# Binding a mixed sheet surface on holo-[acyl-carrier-protein] synthase

An exposed beta sheet poses an awkward chemical problem when greasy side chains lie beside small hydroxyl groups. Covering the former is favorable, but covering the latter strips away water and can leave hydrogen bonds unsatisfied. Holo-[acyl-carrier-protein] synthase from the Terrabacteria group offers such a surface, here to an 87-residue minibinder. All structures and binding effects below come from computational prediction rather than laboratory measurement.

Target: MKASPFRVGIDLVAVQQVRESLERYGQRYLQRIFTDDEQSYCLSLATAQAQIASLSARFAAKEATMKVLRIERGIDWRQIEVRRWPEGYCDLVLSGEAALLAQERGICTLSLSLSHEAEYATAIVIADFF

Starting binder: MKDLIEYFKNSNPLLYEVAKELMRAFQRLKKQGRLTKKVRQMLGNAAKAIIKAAAKSKGFSKEDLEQFEEFLDALIQSFGDDDFFHH

Co-folded model of the target and the binder:
């Protein structure tokens, strides 16, 4: 058969790491890492713990996506967006340089699974190639 | 468990890549001291969810899905108490 038509990225993020960054840098951290839509959803949640866990899952999704794209230098993290649909599922939406790299690397689709609990959040990202 | 990965290599390329990456992630997180029981279950559940979603669009066989869940159960148990790496 040909080379694998798939690549998988997995990341685990400590919720405490995100909590500490938010406490130290506040809105600068949010605006540097998360899109306005991501912030609107996550900060609408009822408790600070839920807000930080949801942000942590999105942080993990961005890191897992960077692994799949094999990004070796910094990009704008907001170019990798976790978008939540009214049905409750989440997708990845790429923009800017992240979208260009995905196109250049022949990525057809990206699939995402998020999960979190009190201490950790995780993301699994699957890239399908043409 | 390595037999199941080899099974996927010939039958389902997506399950093969997911299984390999899960094993690498478990090994890495164990070295970091972050592979708790909750983390193993959380990763397993996330993997089940993304594979079930992919199965709907890609038409996986029922046998492949059953073998993948068996792989996940063995992986989670092996990194807990079983001697998975005594091959």
């Amino acid at each position: 058969m040909k080379a694998s038509p798939f690549r998988v990225g997995i990341d685990l993020v400590a919720v405490q790491q995100v909590r500490e960054s938010l406490e130290r840098y506040g809105q600068r951290y949010l605006q540097r890492i998360f899109t306005d839509d991501e912030q609107s959803y996550c900060l609408s949640l009822a408790t600070a713990q839920a807000q930080i866990a949801s942000l942590s899952a999105r942080f993990a999704a961005k890191e897992a996506t960077m692994k799949v794209l094999r990004i070796e230098r910094g990009i704008d993290w907001r170019q990798i967006e976790v978008r939540r649909w009214p049905e409750g599922y989440c997708d990845l939406v790429l923009s800017g340089e992240a979208a260009l790299l995905a196109q250049e690397r022949g990525i057809c689709t990206l699939s995402l699974s998020l999960s979190h609990e009190a201490e950790y959040a995780t993301a699994i990202v699957i890239a399908d190639f043409f | 468990m390595k037999d199941l990965i080899e099974y996927f290599k010939n039958s389902n390329p997506l399950l093969y890549e997911v299984a390999k990456e899960l094993m690498r992630a478990f090994q890495r997180l164990k070295k970091q001291g972050r592979l708790t029981k909750k983390v193993r279950q959380m990763l397993g559940n996330a993997a089940k969810a993304i594979i079930k979603a992919a199965a709907k669009s890609k038409g996986f066989s029922k046998e492949d899905l059953e073998q993948f869940e068996e792989f996940l159960d063995a992986l989670i148990q092996s990194f807990g108490d079983d001697d998975f790496f005594h091959h």

The binder lays two helices across the site. Helix 2 runs along target F6, V8, I10 and L12, while helix 3 crosses the strands bearing target S113, S115, T122, I124 and I126. Each round makes substitutions in the running best, initially the starting binder.

## Round 1

Q: Is this binder improved by R34E, A46V and I50T?

A: It appears not; predicted binding is about the same. On helix 3, V46 reaches target S115 and T122 but loses alanine's backbone hydrogen bond to target S113. T50 bonds to that serine instead, while covering less of the sheet than isoleucine. Loop residue E34 makes no steady contact. Gains and losses may cancel, and the starting binder stays.

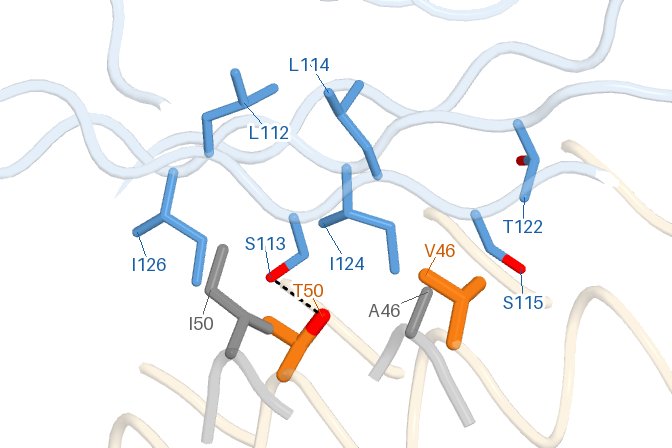
I50T and A46V near target S113, T122 and I124, with old side chains gray, new ones orange and target residues blue. In every panel, a dashed line is a polar contact in that particular model; some don't hold up in repeat predictions, and the text doesn't count them.

## Round 2

Q: How are P13R and E17Y expected to bind relative to the running best?

A: Likely far worse. On helix 2, P13 rests against target F6, whereas R13 meets target P5. Y17 still touches target S4 and F6 but lacks glutamate's hydrogen bond to S4. Either loss could matter, and neither substitution is kept.

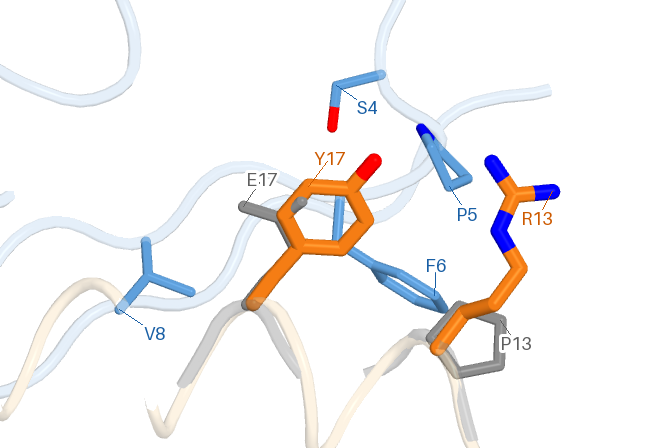
E17Y and P13R beside target S4, P5 and F6.

## Round 3

Q: Hypothetically, would L14M, E17L and K58R make binding worse or better?

A: Much worse, by prediction, so they are dropped. M14 retains leucine's contacts with target F6 and I126, and R58 retains the salt bridge to target D128. L17 has no polar group to bond with target S4, which makes it the natural suspect.

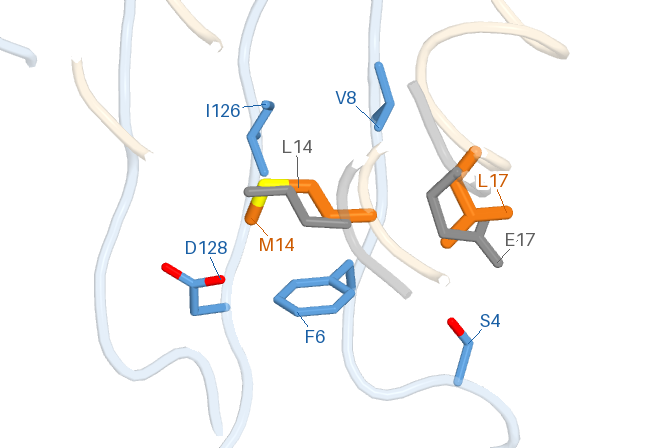
E17L and L14M near target S4, F6 and I126.

## Round 4

Q: Do E17M, V18H and E21R improve the binder?

A: It appears not; predicted binding worsens sharply, and the variant is discarded. These helix 2 substitutions remove the carboxylate that bonds to target S4 and put large polar groups near target V8 and I10. The model cannot place this binder reliably, so its contacts offer no explanation.

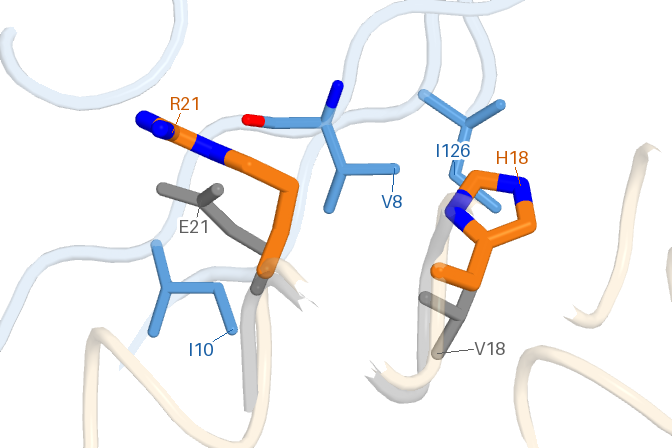
E21R and V18H near target V8, I10 and I126, with the variant laid onto the earlier design's pose.

## Round 5

Q: What outcome is expected from V18L and K58R?

A: Likely comparable to the running best, which stays. L18 makes firmer contact with target V8 than valine does, and R58 preserves the salt bridge to target D128. Arginine's apparent harmlessness here points toward position 14 or 17 in round 3.

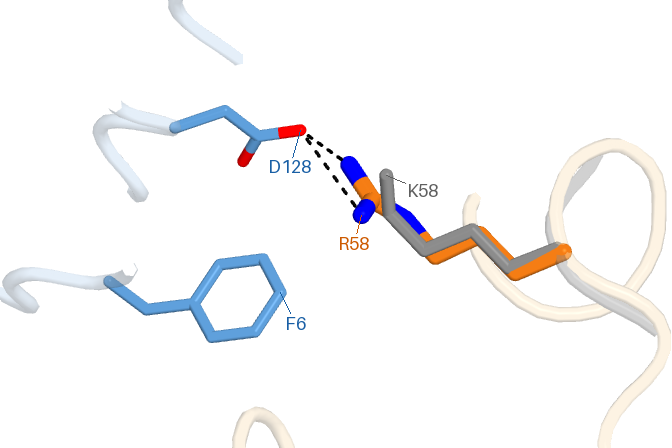
K58R beside target F6 and D128.

## Round 6

Q: Would L14F, A46I and A47L weaken or strengthen binding?

A: They are predicted to weaken it greatly and are set aside. F14 keeps contact with target F6 and I126, and L47 leans against target I124. I46 covers target S115 and T122 but loses the backbone bond to target S113. Valine loses that bond harmlessly in round 1, so the combined bulk may be the problem.

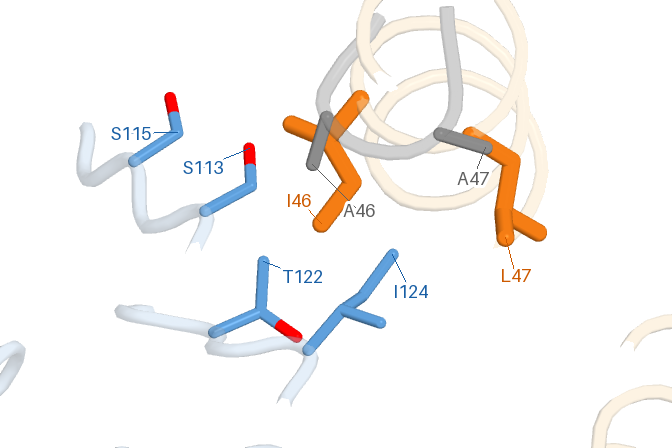
A46I and A47L over target S113, S115, T122 and I124.

## Round 7

Q: Is the binder improved by A25T and A46N?

A: It appears so: predicted binding improves, and this becomes the running best. T25 touches target I10, as alanine does. N46 hydrogen-bonds to both the side chain and backbone of target S113, while binder R34 gains a bond to the backbone of target L12. An amide can both donate and accept hydrogen bonds, which plausibly suits this polar patch, though the two substitutions share the credit.

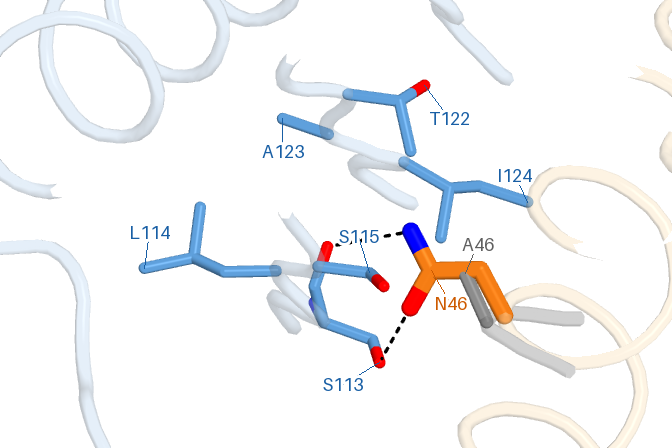
A46N among target S113, S115, T122 and I124.

## Round 8

Q: How should E21S and M42L compare with the running best?

A: Binding is likely comparable, and neither is kept. S21 still touches target V8 and I10. On helix 3, L42 preserves most of methionine's contacts, including target H116, Y120 and T122, suggesting that another nonpolar side chain can serve here.

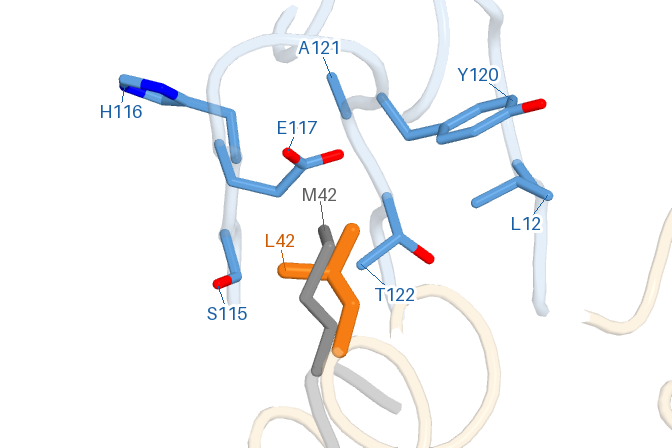
M42L against target H116, Y120 and T122.

## Round 9

Q: Hypothetically, is binding worse or better with L14E and L22G?

A: Far worse in the model, so both are rejected. E14 leaves target F6 and I126 for target P5, and G22 has no side chain to cover target I10. Binder E17 also loses its bond to target S4. A charge is poorly suited to a greasy patch, and glycine may loosen the helix.

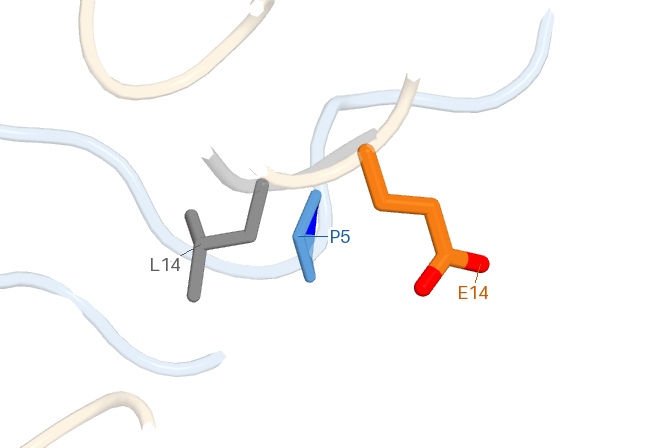
L14E near target P5, with the old binder laid onto the new pose.

## Round 10

Q: Do T25L and M42N improve this binder?

A: Apparently not; predicted binding falls steeply, and neither survives. L25 still meets target I10. N42 hydrogen-bonds to target S115 and T122 but abandons target H116, E117 and Y120. The new bonds may not repay that lost coverage, although the larger L25 could also contribute.

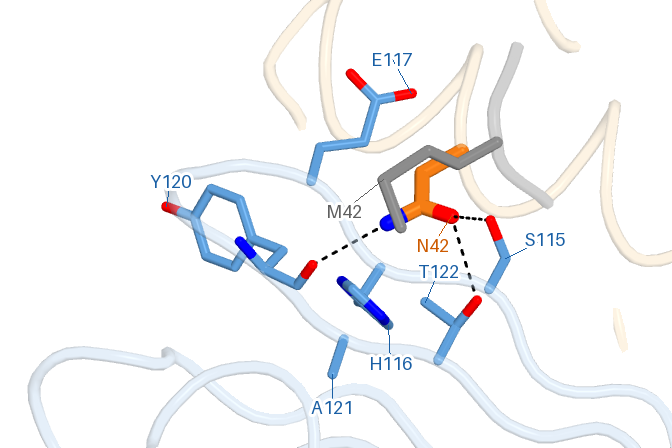
M42N near target S115, Y120 and T122.

## Round 11

Q: What is the expected effect of N46S, A47M and K58H?

A: Binding is likely impaired, so the running best stands. The shorter S46 bonds to the side chain of target S113 but no longer to its backbone. M47 contacts target I124, and H58 trades the salt bridge with target D128 for a hydrogen bond. The reduced bonding at 46 is one plausible cause.

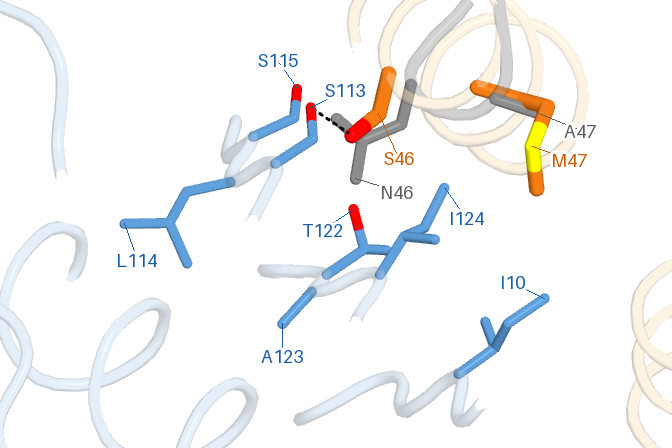
N46S and A47M near target S113 and I124.

## Round 12

Q: Would E17F and E21D make binding worse or better?

A: Considerably worse, according to the prediction, and both are dropped. D21 keeps contact with target V8 and I10, while F17 touches target F6 but cannot bond to target S4. Since a short serine is tolerated at 21, suspicion again falls on 17.

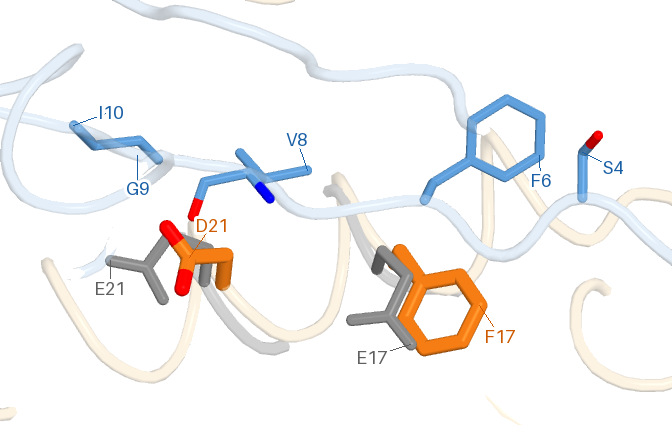
E17F and E21D along target S4, F6, V8 and I10.

## Round 13

Q: Is the binder improved by T25A, M42L and N46M?

A: It appears not; predicted binding worsens, and the running best stays. A25 only grazes target I10. M46 spreads over target T122, A123 and I124, but holds target S113 with just a backbone hydrogen bond. Because L42 is tolerated in round 8, undoing the round 7 pair is the likelier cause.

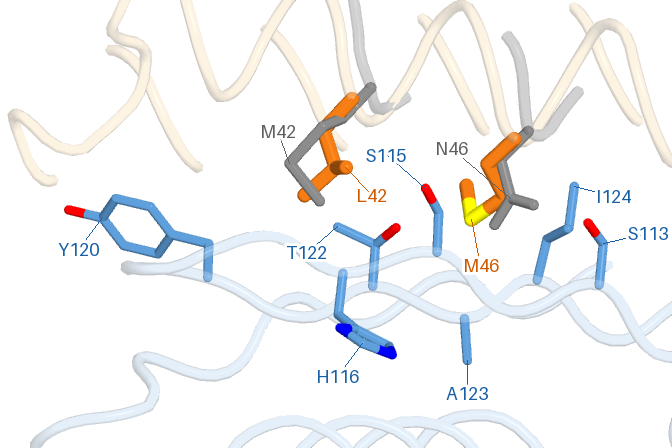
M42L and N46M over target S113, Y120, T122 and I124.

## Round 14

Q: How are E17M, E21M and N46V expected to fare?

A: Binding is likely much impaired, and none is retained. M17 merely brushes target S4 and F6, M21 loses target G9 and I10, and V46 lacks the amide that bonds to target S113. Polar contacts disappear on both helices, which may explain the size of the drop.

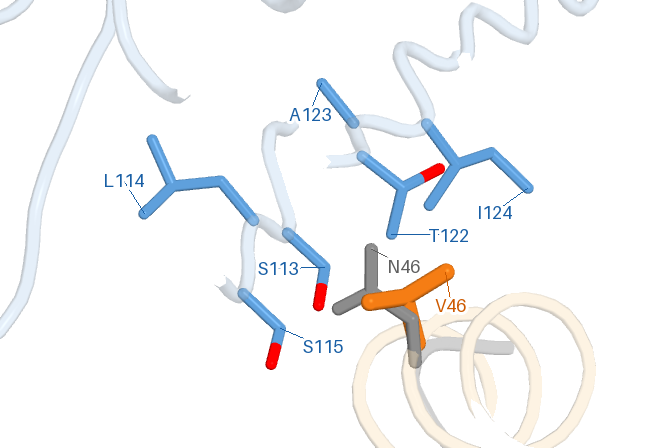
N46V over target S113, S115, T122 and I124.

## Round 15

Q: Hypothetically, would R34I and K58Q hurt or help binding?

A: Neither, by prediction, so the running best is unchanged. I34 exchanges a bond to the backbone of target L12 for contact with target Y120. Q58 gives up the salt bridge to target D128, while binder K38 gains one with target E117. Both old interactions seem replaceable.

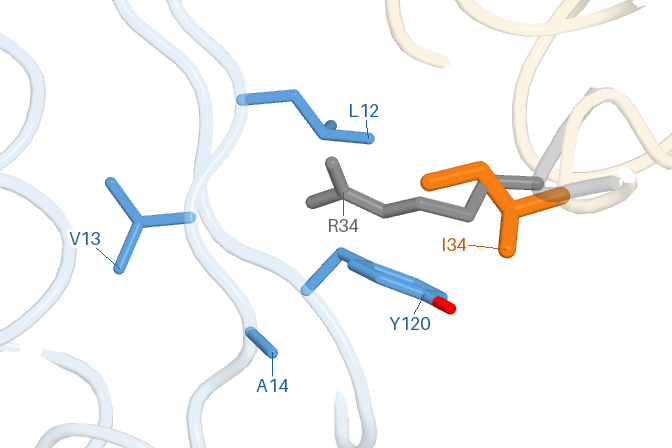
R34I near target L12 and Y120.

## Round 16

Q: Do R34I, K48L and A54L improve the binder?

A: It appears so; predicted binding is stronger, and all three enter the running best. I34 loses the bond to target L12 and only skims that area, while position 48 stays clear of the target. L54 reaches target S111, which alanine does not. Extending helix 3's footprint may help, but no variant isolates that effect.

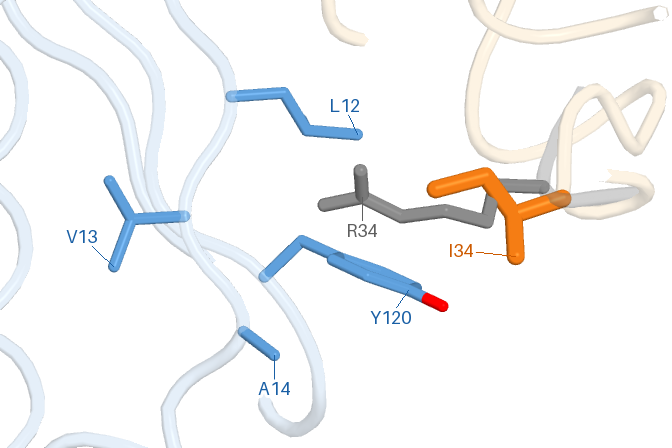
R34I beside target L12, V13, A14 and Y120.

## Round 17

Q: What outcome is expected from L14V, E17K and K58P?

A: Binding is likely impaired, and they are not kept. V14 still meets target F6 and I126, but K17 loses the bond to target S4. P58 forfeits the salt bridge to target D128 and may distort helix 3, as binder L54 also loses target S111.

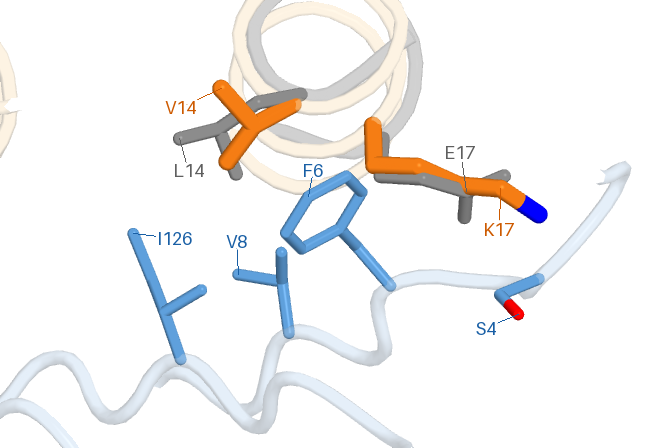
E17K and L14V near target S4, F6 and I126.

## What this target wants

The best design comes from round 16 and carries A25T, R34I, A46N, K48L and A54L. It is predicted to bind far better than the start, with a confidently modelled interface.

Final binder: MKDLIEYFKNSNPLLYEVAKELMRTFQRLKKQGILTKKVRQMLGNNALAIIKALAKSKGFSKEDLEQFEEFLDALIQSFGDDDFFHH

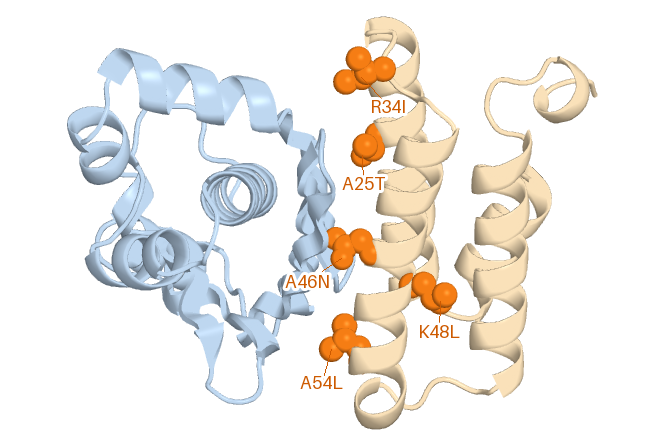
The final complex, with the target pale blue, the binder pale orange and side chains that differ from the start as orange spheres.

The predictions favor nonpolar coverage with well-placed polar partners. On the binder, L14 covers target F6 and I126, L22 and T25 meet target I10, and I50 spans target I124 and I126. Position 42 suits methionine or leucine against target Y120 and T122, and L54 extends coverage to target S111.

The favored polar partners are binder E17 for target S4 and binder N46 for target S113. Every variant replacing either is predicted to bind worse, though always alongside other substitutions. Binder positions 21, 34 and 58 look more forgiving.

The predictions argue against charge at binder position 14, glycine at 22, a short polar residue at 42, and extra hydrophobic bulk at the expense of those two hydrogen-bonding side chains.